# Designing a minibinder against a NUDIX domain-containing protein

The target is a NUDIX domain-containing protein from a Pseudomonadales bacterium.

Target sequence: MLTFDDDNRRFTYRTVGILIHQGKVLLQSSPDDDYWALPGGRVEHGESALESLVREIKEEMDVVATSTRPLWIVDNHFEEFGMVCHELGMYCEVTVDPDSYIYSASEFEGVERDKDLIFRWFELAEIGETELYPAFLRQSLLNLPDELQYICHRDDT

Starting binder sequence: MFRIEILDDDGDVVATFTSESESPLELIEEFIEARVAAIRNGVDIEDAPDQFIQALRDNEDFTPDER

Predicted complex (target, then binder):
Amino acid sequence: MLTFDDDNRRFTYRTVGILIHQGKVLLQSSPDDDYWALPGGRVEHGESALESLVREIKEEMDVVATSTRPLWIVDNHFEEFGMVCHELGMYCEVTVDPDSYIYSASEFEGVERDKDLIFRWFELAEIGETELYPAFLRQSLLNLPDELQYICHRDDT
Amino acid sequence: MFRIEILDDDGDVVATFTSESESPLELIEEFIEARVAAIRNGVDIEDAPDQFIQALRDNEDFTPDER
Repeated sequence: MLTFDDDNRRFTYRTVGILIHQGKVLLQSSPDDDYWALPGGRVEHGESALESLVREIKEEMDVVATSTRPLWIVDNHFEEFGMVCHELGMYCEVTVDPDSYIYSASEFEGVERDKDLIFRWFELAEIGETELYPAFLRQSLLNLPDELQYICHRDDT
Repeated sequence: MFRIEILDDDGDVVATFTSESESPLELIEEFIEARVAAIRNGVDIEDAPDQFIQALRDNEDFTPDER
């Protein structure tokens, strides 16, 4: 229901978390990727995007999101491997216990079985030069909105 | 109270979506359900915020092709 394919078209609904700490934002990558993204995952049937985000944060990093604040609802349009892709994303600022281990090092490995995720803290001042997708984040992360905003975005590819 | 701002390509707010509900979660779910329904029905509303907002408010009145 929340994810479907039709011929060469794909729709996905995702939830993503924005964790900012001391001027840095947490991004993730994997060995098969040559780019960075915000932590998150697909919104599952029967969950709100906020519930899915809390679950994904727990699954990927073994930490509990103590608050989530919606920032953007984004329609992201791009092409990938002959597919016309449309991603609807719920982007939330996330707070975690300040004593969490995720603040102890500049990077750490994800704890989810069967996934090889690497998490790394990036300076916000340098995010514009980072291979971060969707590309709108390279500017928008520098100035988080007070009101929830809807954005329609098209990546270059 | 709680609202969703609709931005254009220049980052300017061109419309807002609000609800009489004071529940932020309920407003978000209403917006998402309407957006997904529009996507399933092939409604192209990317460049017409007012049309999208109207479709969002009337989403239960859509009778698109069933799939």

All structures and outcomes here are computed predictions, and none has been tested experimentally.

## R35→E

The predicted effect of R35→E is a decrease in binding. In the starting design, R35 reaches from the binder's first helix to form a salt bridge with target D75, hydrogen bond to target Y150 and lie against target L88. Glutamate would put a negative charge beside D75, a likely reason the mutant cannot be placed reliably. The starting sequence remains the working design.

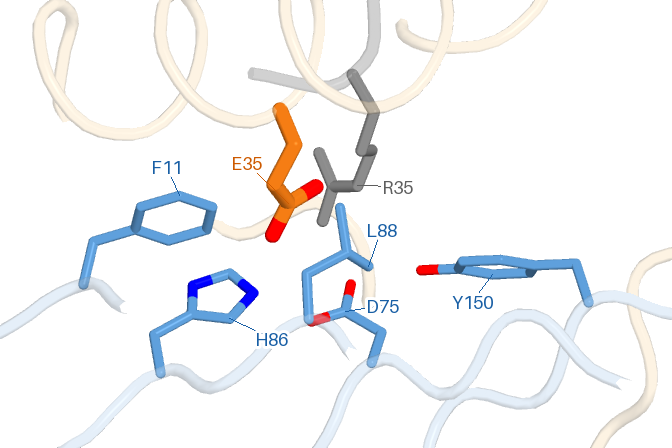
R35→E near target D75, L88 and Y150, with the old side chain gray, the new one orange and target residues blue. The close-ups each come from a single predicted structure, whose polar contacts are dashed; the text follows the consensus of the predictions, so the two can differ.

## L7→T

By the model's reckoning, L7→T makes a weaker binder. L7 lies on the binder's first strand, with its backbone hydrogen bonded to target Y150 and its side chain against target Q149 and I151. Threonine is shorter and more polar, so it probably covers that surface less well. The mutant's position is uncertain, and leucine stays.

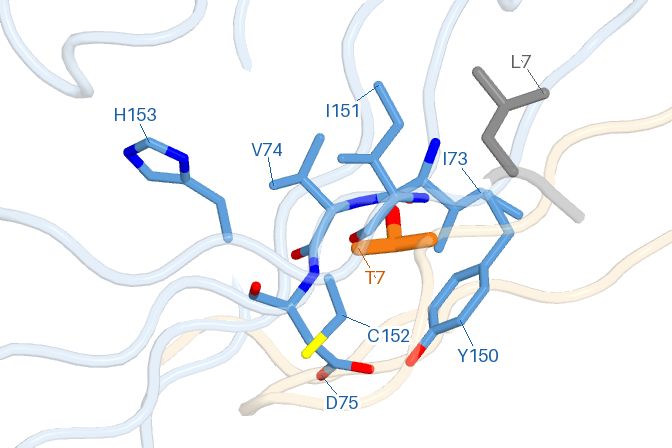
L7→T laid onto the earlier pose, near target Y150, I151 and C152.

## R35→Q

With R35→Q, the hold on the target should weaken. Glutamine avoids the repulsion expected of glutamate and can still donate hydrogen bonds, yet again no dependable binding mode emerges. Both replacements give up the salt bridge to target D75, which suggests that arginine's positive charge and reach matter here. R35 is retained.

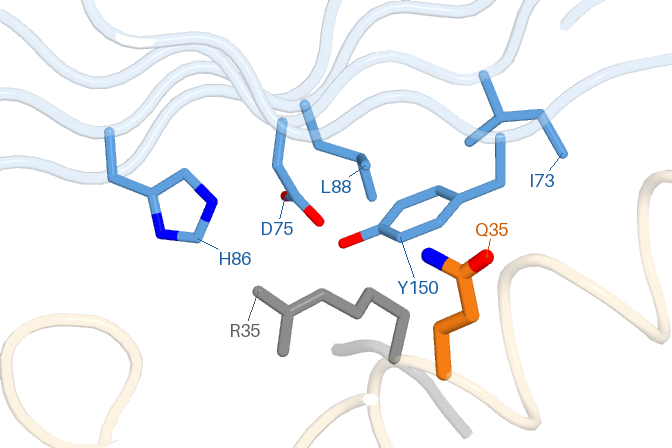
R35→Q laid onto the earlier pose, near target D75, L88 and Y150.

## E5→K + I39→L

After E5→K + I39→L, the modelled interface is plausibly less stable. Binder E5 pairs through its backbone with target L148 and Y150, hydrogen bonds to Q149 and rests against E147. I39, on the first helix, contacts target F11 and H86. One substitution reverses a charge and the other reshapes a hydrophobic contact, but without a trustworthy model of the complex neither can be singled out. Both are dropped.

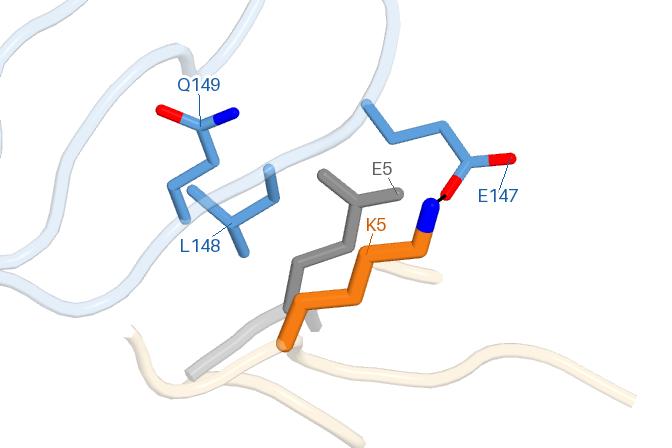
E5→K beside target E147, L148 and Q149.

## E29→W

The E29→W mutant is predicted to bind worse. E29, on the binder's first helix, only grazes target S48, so there is little direct contact to lose. A bulky indole may be hard to accommodate beside that loop, though the mutant's placement is too uncertain to show it. Glutamate stays.

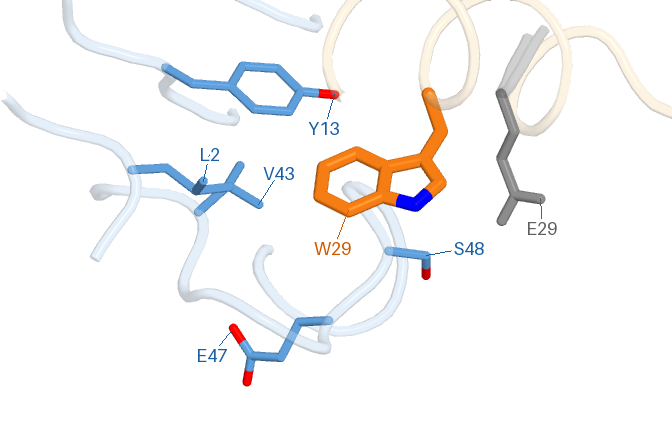
E29→W near target Y13, E47 and S48.

## I32→L + I45→P

The I32→L + I45→P mutant is computed to bind more strongly than the working design. On the binder's first helix, I32 touches target Y13, I73 and L88, whereas L32 keeps only L88. In the following loop, I45 has no consistent contact, while P45 brushes target D75, Y150 and C152.

Elsewhere, binder I28 gains target I73 and M90, and binder I4 gains Y150. Binder I39 loses target F11 and H86, and binder R40 loses its hydrogen bond to the backbone of target M1. Leucine favors helices and proline restricts loops, so either could help settle the binder, but their contributions cannot be separated. Both enter the working design.

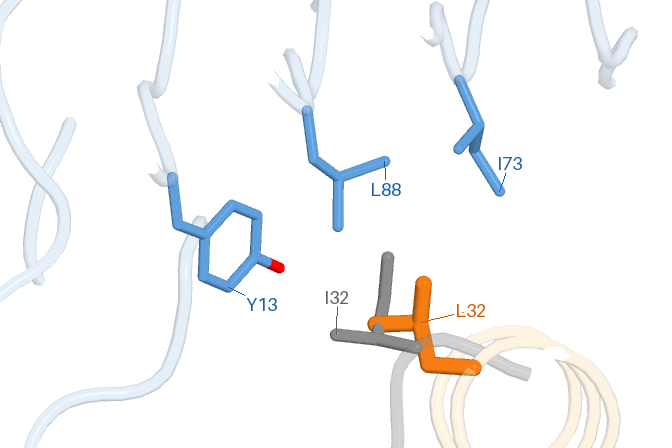
I32→L among target Y13, I73 and L88.

## E5→I

For E5→I, the prediction is a large drop in binding, with no well-defined complex. Isoleucine suits a strand and could in principle preserve the backbone pairing with target L148 and Y150, but its side chain cannot hydrogen bond to Q149. Together with the earlier lysine-containing mutant, this suggests a preference for a hydrogen-bond acceptor here. E5 is kept.

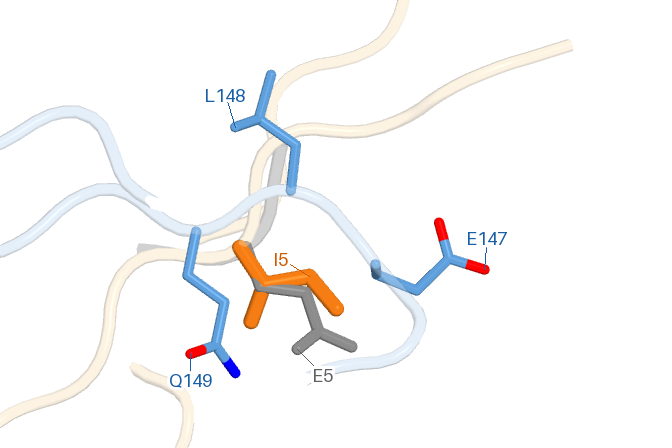
E5→I laid onto the earlier pose, beside target E147, L148 and Q149.

## R40→K

The model rates R40→K about as good a binder as the working design. By now R40, on the binder's first helix, has no lasting contact with the target, and lysine makes none either. An exchange that conserves charge at an unengaged position would be expected to matter little. Arginine stays.

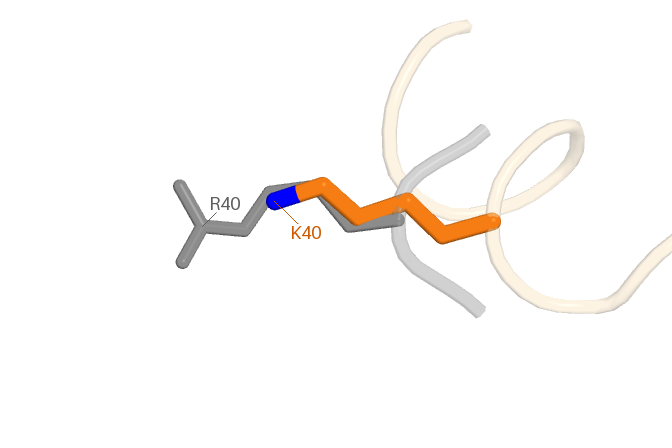
R40→K, with no target residue close enough to be drawn.

## R3→F + L56→A

With R3→F + L56→A, association with the target should weaken greatly, and the binder can no longer be positioned with assurance. Binder R3 lies against target E147, so phenylalanine removes a positive charge near an acid. L56, on the second helix, does not regularly touch the target, but trimming it could loosen the binder's own fold. Either might be responsible, and neither is carried forward.

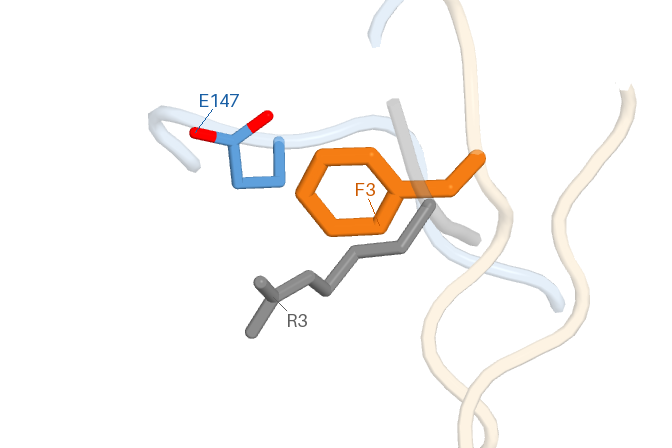
R3→F beside target E147.

## L7→T with L32 and P45 present

Repeated on the current working design, L7→T gives a predicted interface that is much less stable. Once more the binding mode is unresolved. The improvements elsewhere do not appear to compensate for losing leucine's packing against target Q149 and I151, so L7 stays.

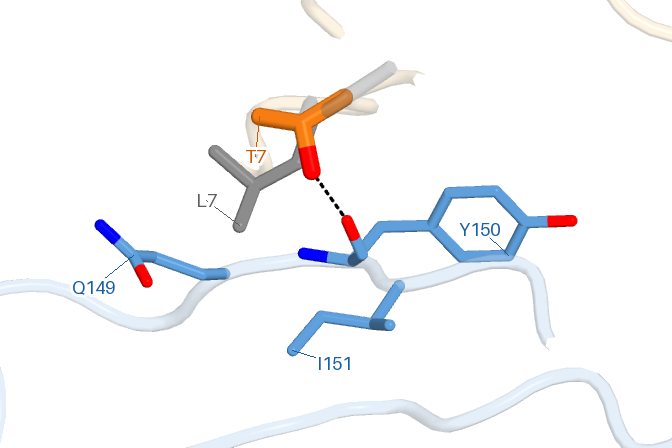
L7→T beside target Q149, Y150 and I151.

## P49→R

With P49→R in place, the binder is predicted to bind far better. P49, in the binder's second helix, has no stable target contact, whereas R49 lies against target Y150. Arginine's long side chain and flat, charged end suit an aromatic neighbor, and removing proline may also relax the helix.

The binder shifts as well. Its F2 picks up target L148, L25 picks up P70 and E29 picks up S48, while its I4 leaves target Q149 and Y150 and I28 leaves P70. The gain may therefore reflect the new seating as much as the new contact. R49 joins the working design.

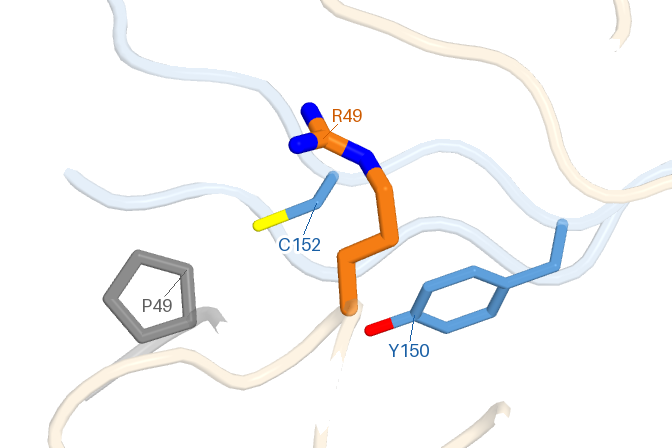
P49→R near target Y150 and C152, with the old binder laid onto the new pose.

## L7→H

The L7→H mutant is expected to bind much less strongly than the working design. Histidine preserves the backbone hydrogen bond to target Y150 and the contact with Q149, but loses I151. Nearby, binder E5 stops packing against target E147 and its charge comes unfavorably close to that acid. Backbone pairing alone seems insufficient: histidine and threonine both point to a need for leucine's hydrophobic reach. L7 is retained.

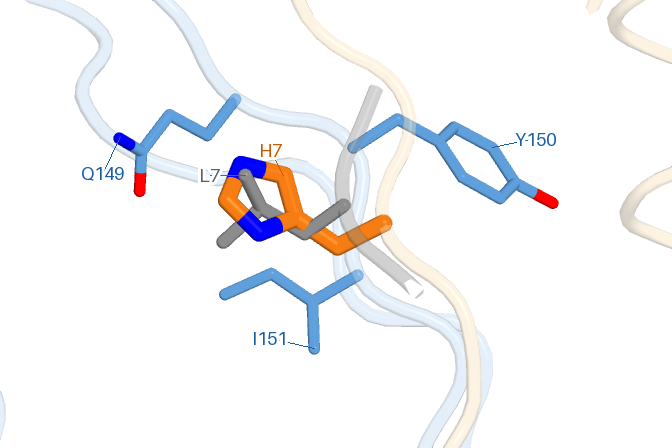
L7→H beside target Q149, Y150 and I151.

## E46→D + F52→L

Computed binding decreases with E46→D + F52→L. Binder loop residue E46 only just reaches target R154, and the shorter aspartate has no persistent contact. On the second helix, L52 still meets target Y150, as F52 does, but offers no aromatic ring. Either small loss could contribute, and the contacts do not settle which. The pair is discarded.

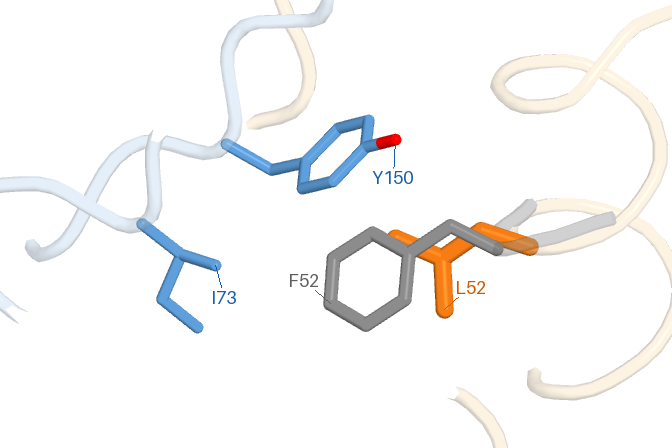
F52→L near target I73 and Y150.

## E46→N + A48→D

By the model's estimate, E46→N + A48→D makes a far weaker binder. N46 actually engages the target more than E46, touching H77 and C152 and hydrogen bonding to R154. However, A48, on the binder's second helix, sits lightly against target D75, H77, Y150 and C152, and D48 keeps none of these.

The binder moves, giving up the F2, L25 and E29 contacts that came with R49, although its I4 and I28 regain some packing. Repulsion between binder D48 and target D75 is a plausible cause, but that substitution is not tested alone. Neither is kept.

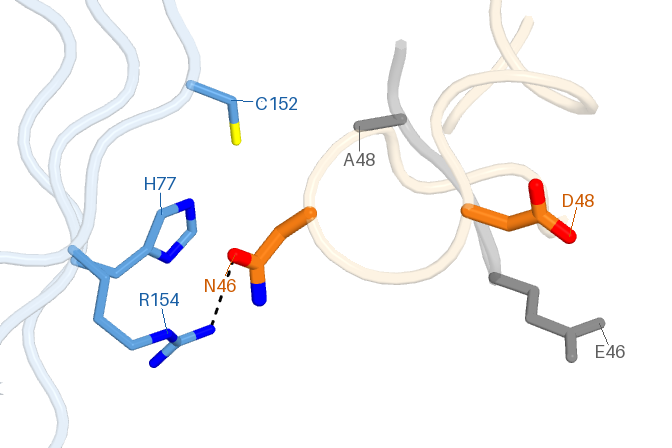
E46→N + A48→D near target H77, C152 and R154, with the old binder laid onto the new pose.

## I28→V

Trimming the first helix with I28→V should weaken binding sharply. Binder I28 makes glancing contact with target I73 and L148, and valine reaches only I73. Binder L32 also loses target L88, while binder E29 trades its packing on target S48 for a hydrogen bond to the L50 backbone. The penalty is large for one methylene group, perhaps because it disturbs how the helix sits. Isoleucine stays.

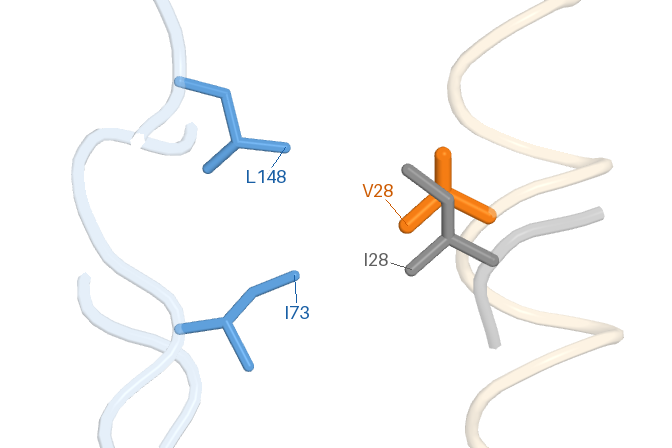
I28→V near target I73 and L148.

## R3→K

After R3→K, the modelled interface is plausibly more stable. Lysine rests against target E147 just as arginine does and conserves the positive charge, so the local contact does not explain the gain. The differences lie along the binder's first helix: I28 packs against target L148, E29 hydrogen bonds to target S48 and the L50 backbone, and L32 loses target L88. K3 is carried forward.

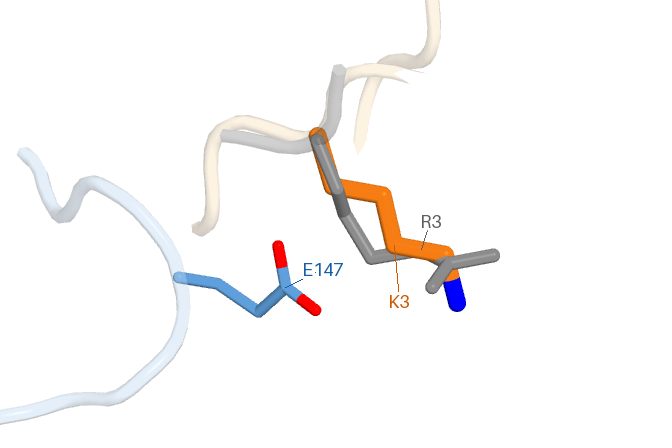
R3→K beside target E147.

## The resulting design

The best design carries R3→K + I32→L + I45→P + P49→R. It is predicted to bind far better than the starting design, with a confidently modelled interface.

Final binder sequence: MFKIEILDDDGDVVATFTSESESPLELIEEFLEARVAAIRNGVDPEDARDQFIQALRDNEDFTPDER

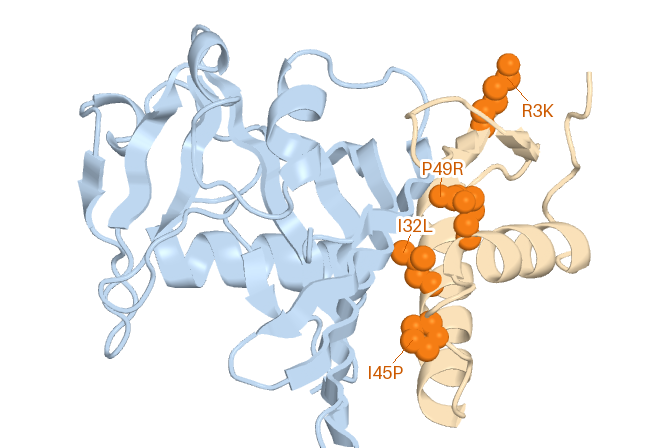
The whole final complex, with the target pale blue, the binder pale orange and side chains that differ from the start as orange spheres.

## What this target wants from a binder

The predictions favor a binder strand paired with target L148 and Y150. Along it, they favor lysine at position 3 beside target E147, glutamate at 5 to hydrogen bond with Q149, and leucine at 7 to cover I151.

On the first helix, they favor R35 for its salt bridge to target D75, surrounded by hydrophobic packing. In the final model, binder L25 meets target L50 and P70, I28 meets L148, L32 meets Y13, I73 and M90, and V36 and I39 share F11. Binder E29 adds hydrogen bonds around target S48. Beyond that helix, the backbone of binder P45 hydrogen bonds to target H77, the small A48 fits against D75, and R49 and F52 pack against Y150. Of these last positions, only 49 is tested alone, and it brings the largest predicted gain.

The predictions argue against removing the positive charge at binder position 35, putting threonine or histidine at 7 or isoleucine at 5, shortening I28, or placing tryptophan at 29. An acid at 48, close to target D75, is also suspect, though that evidence comes from a double mutant.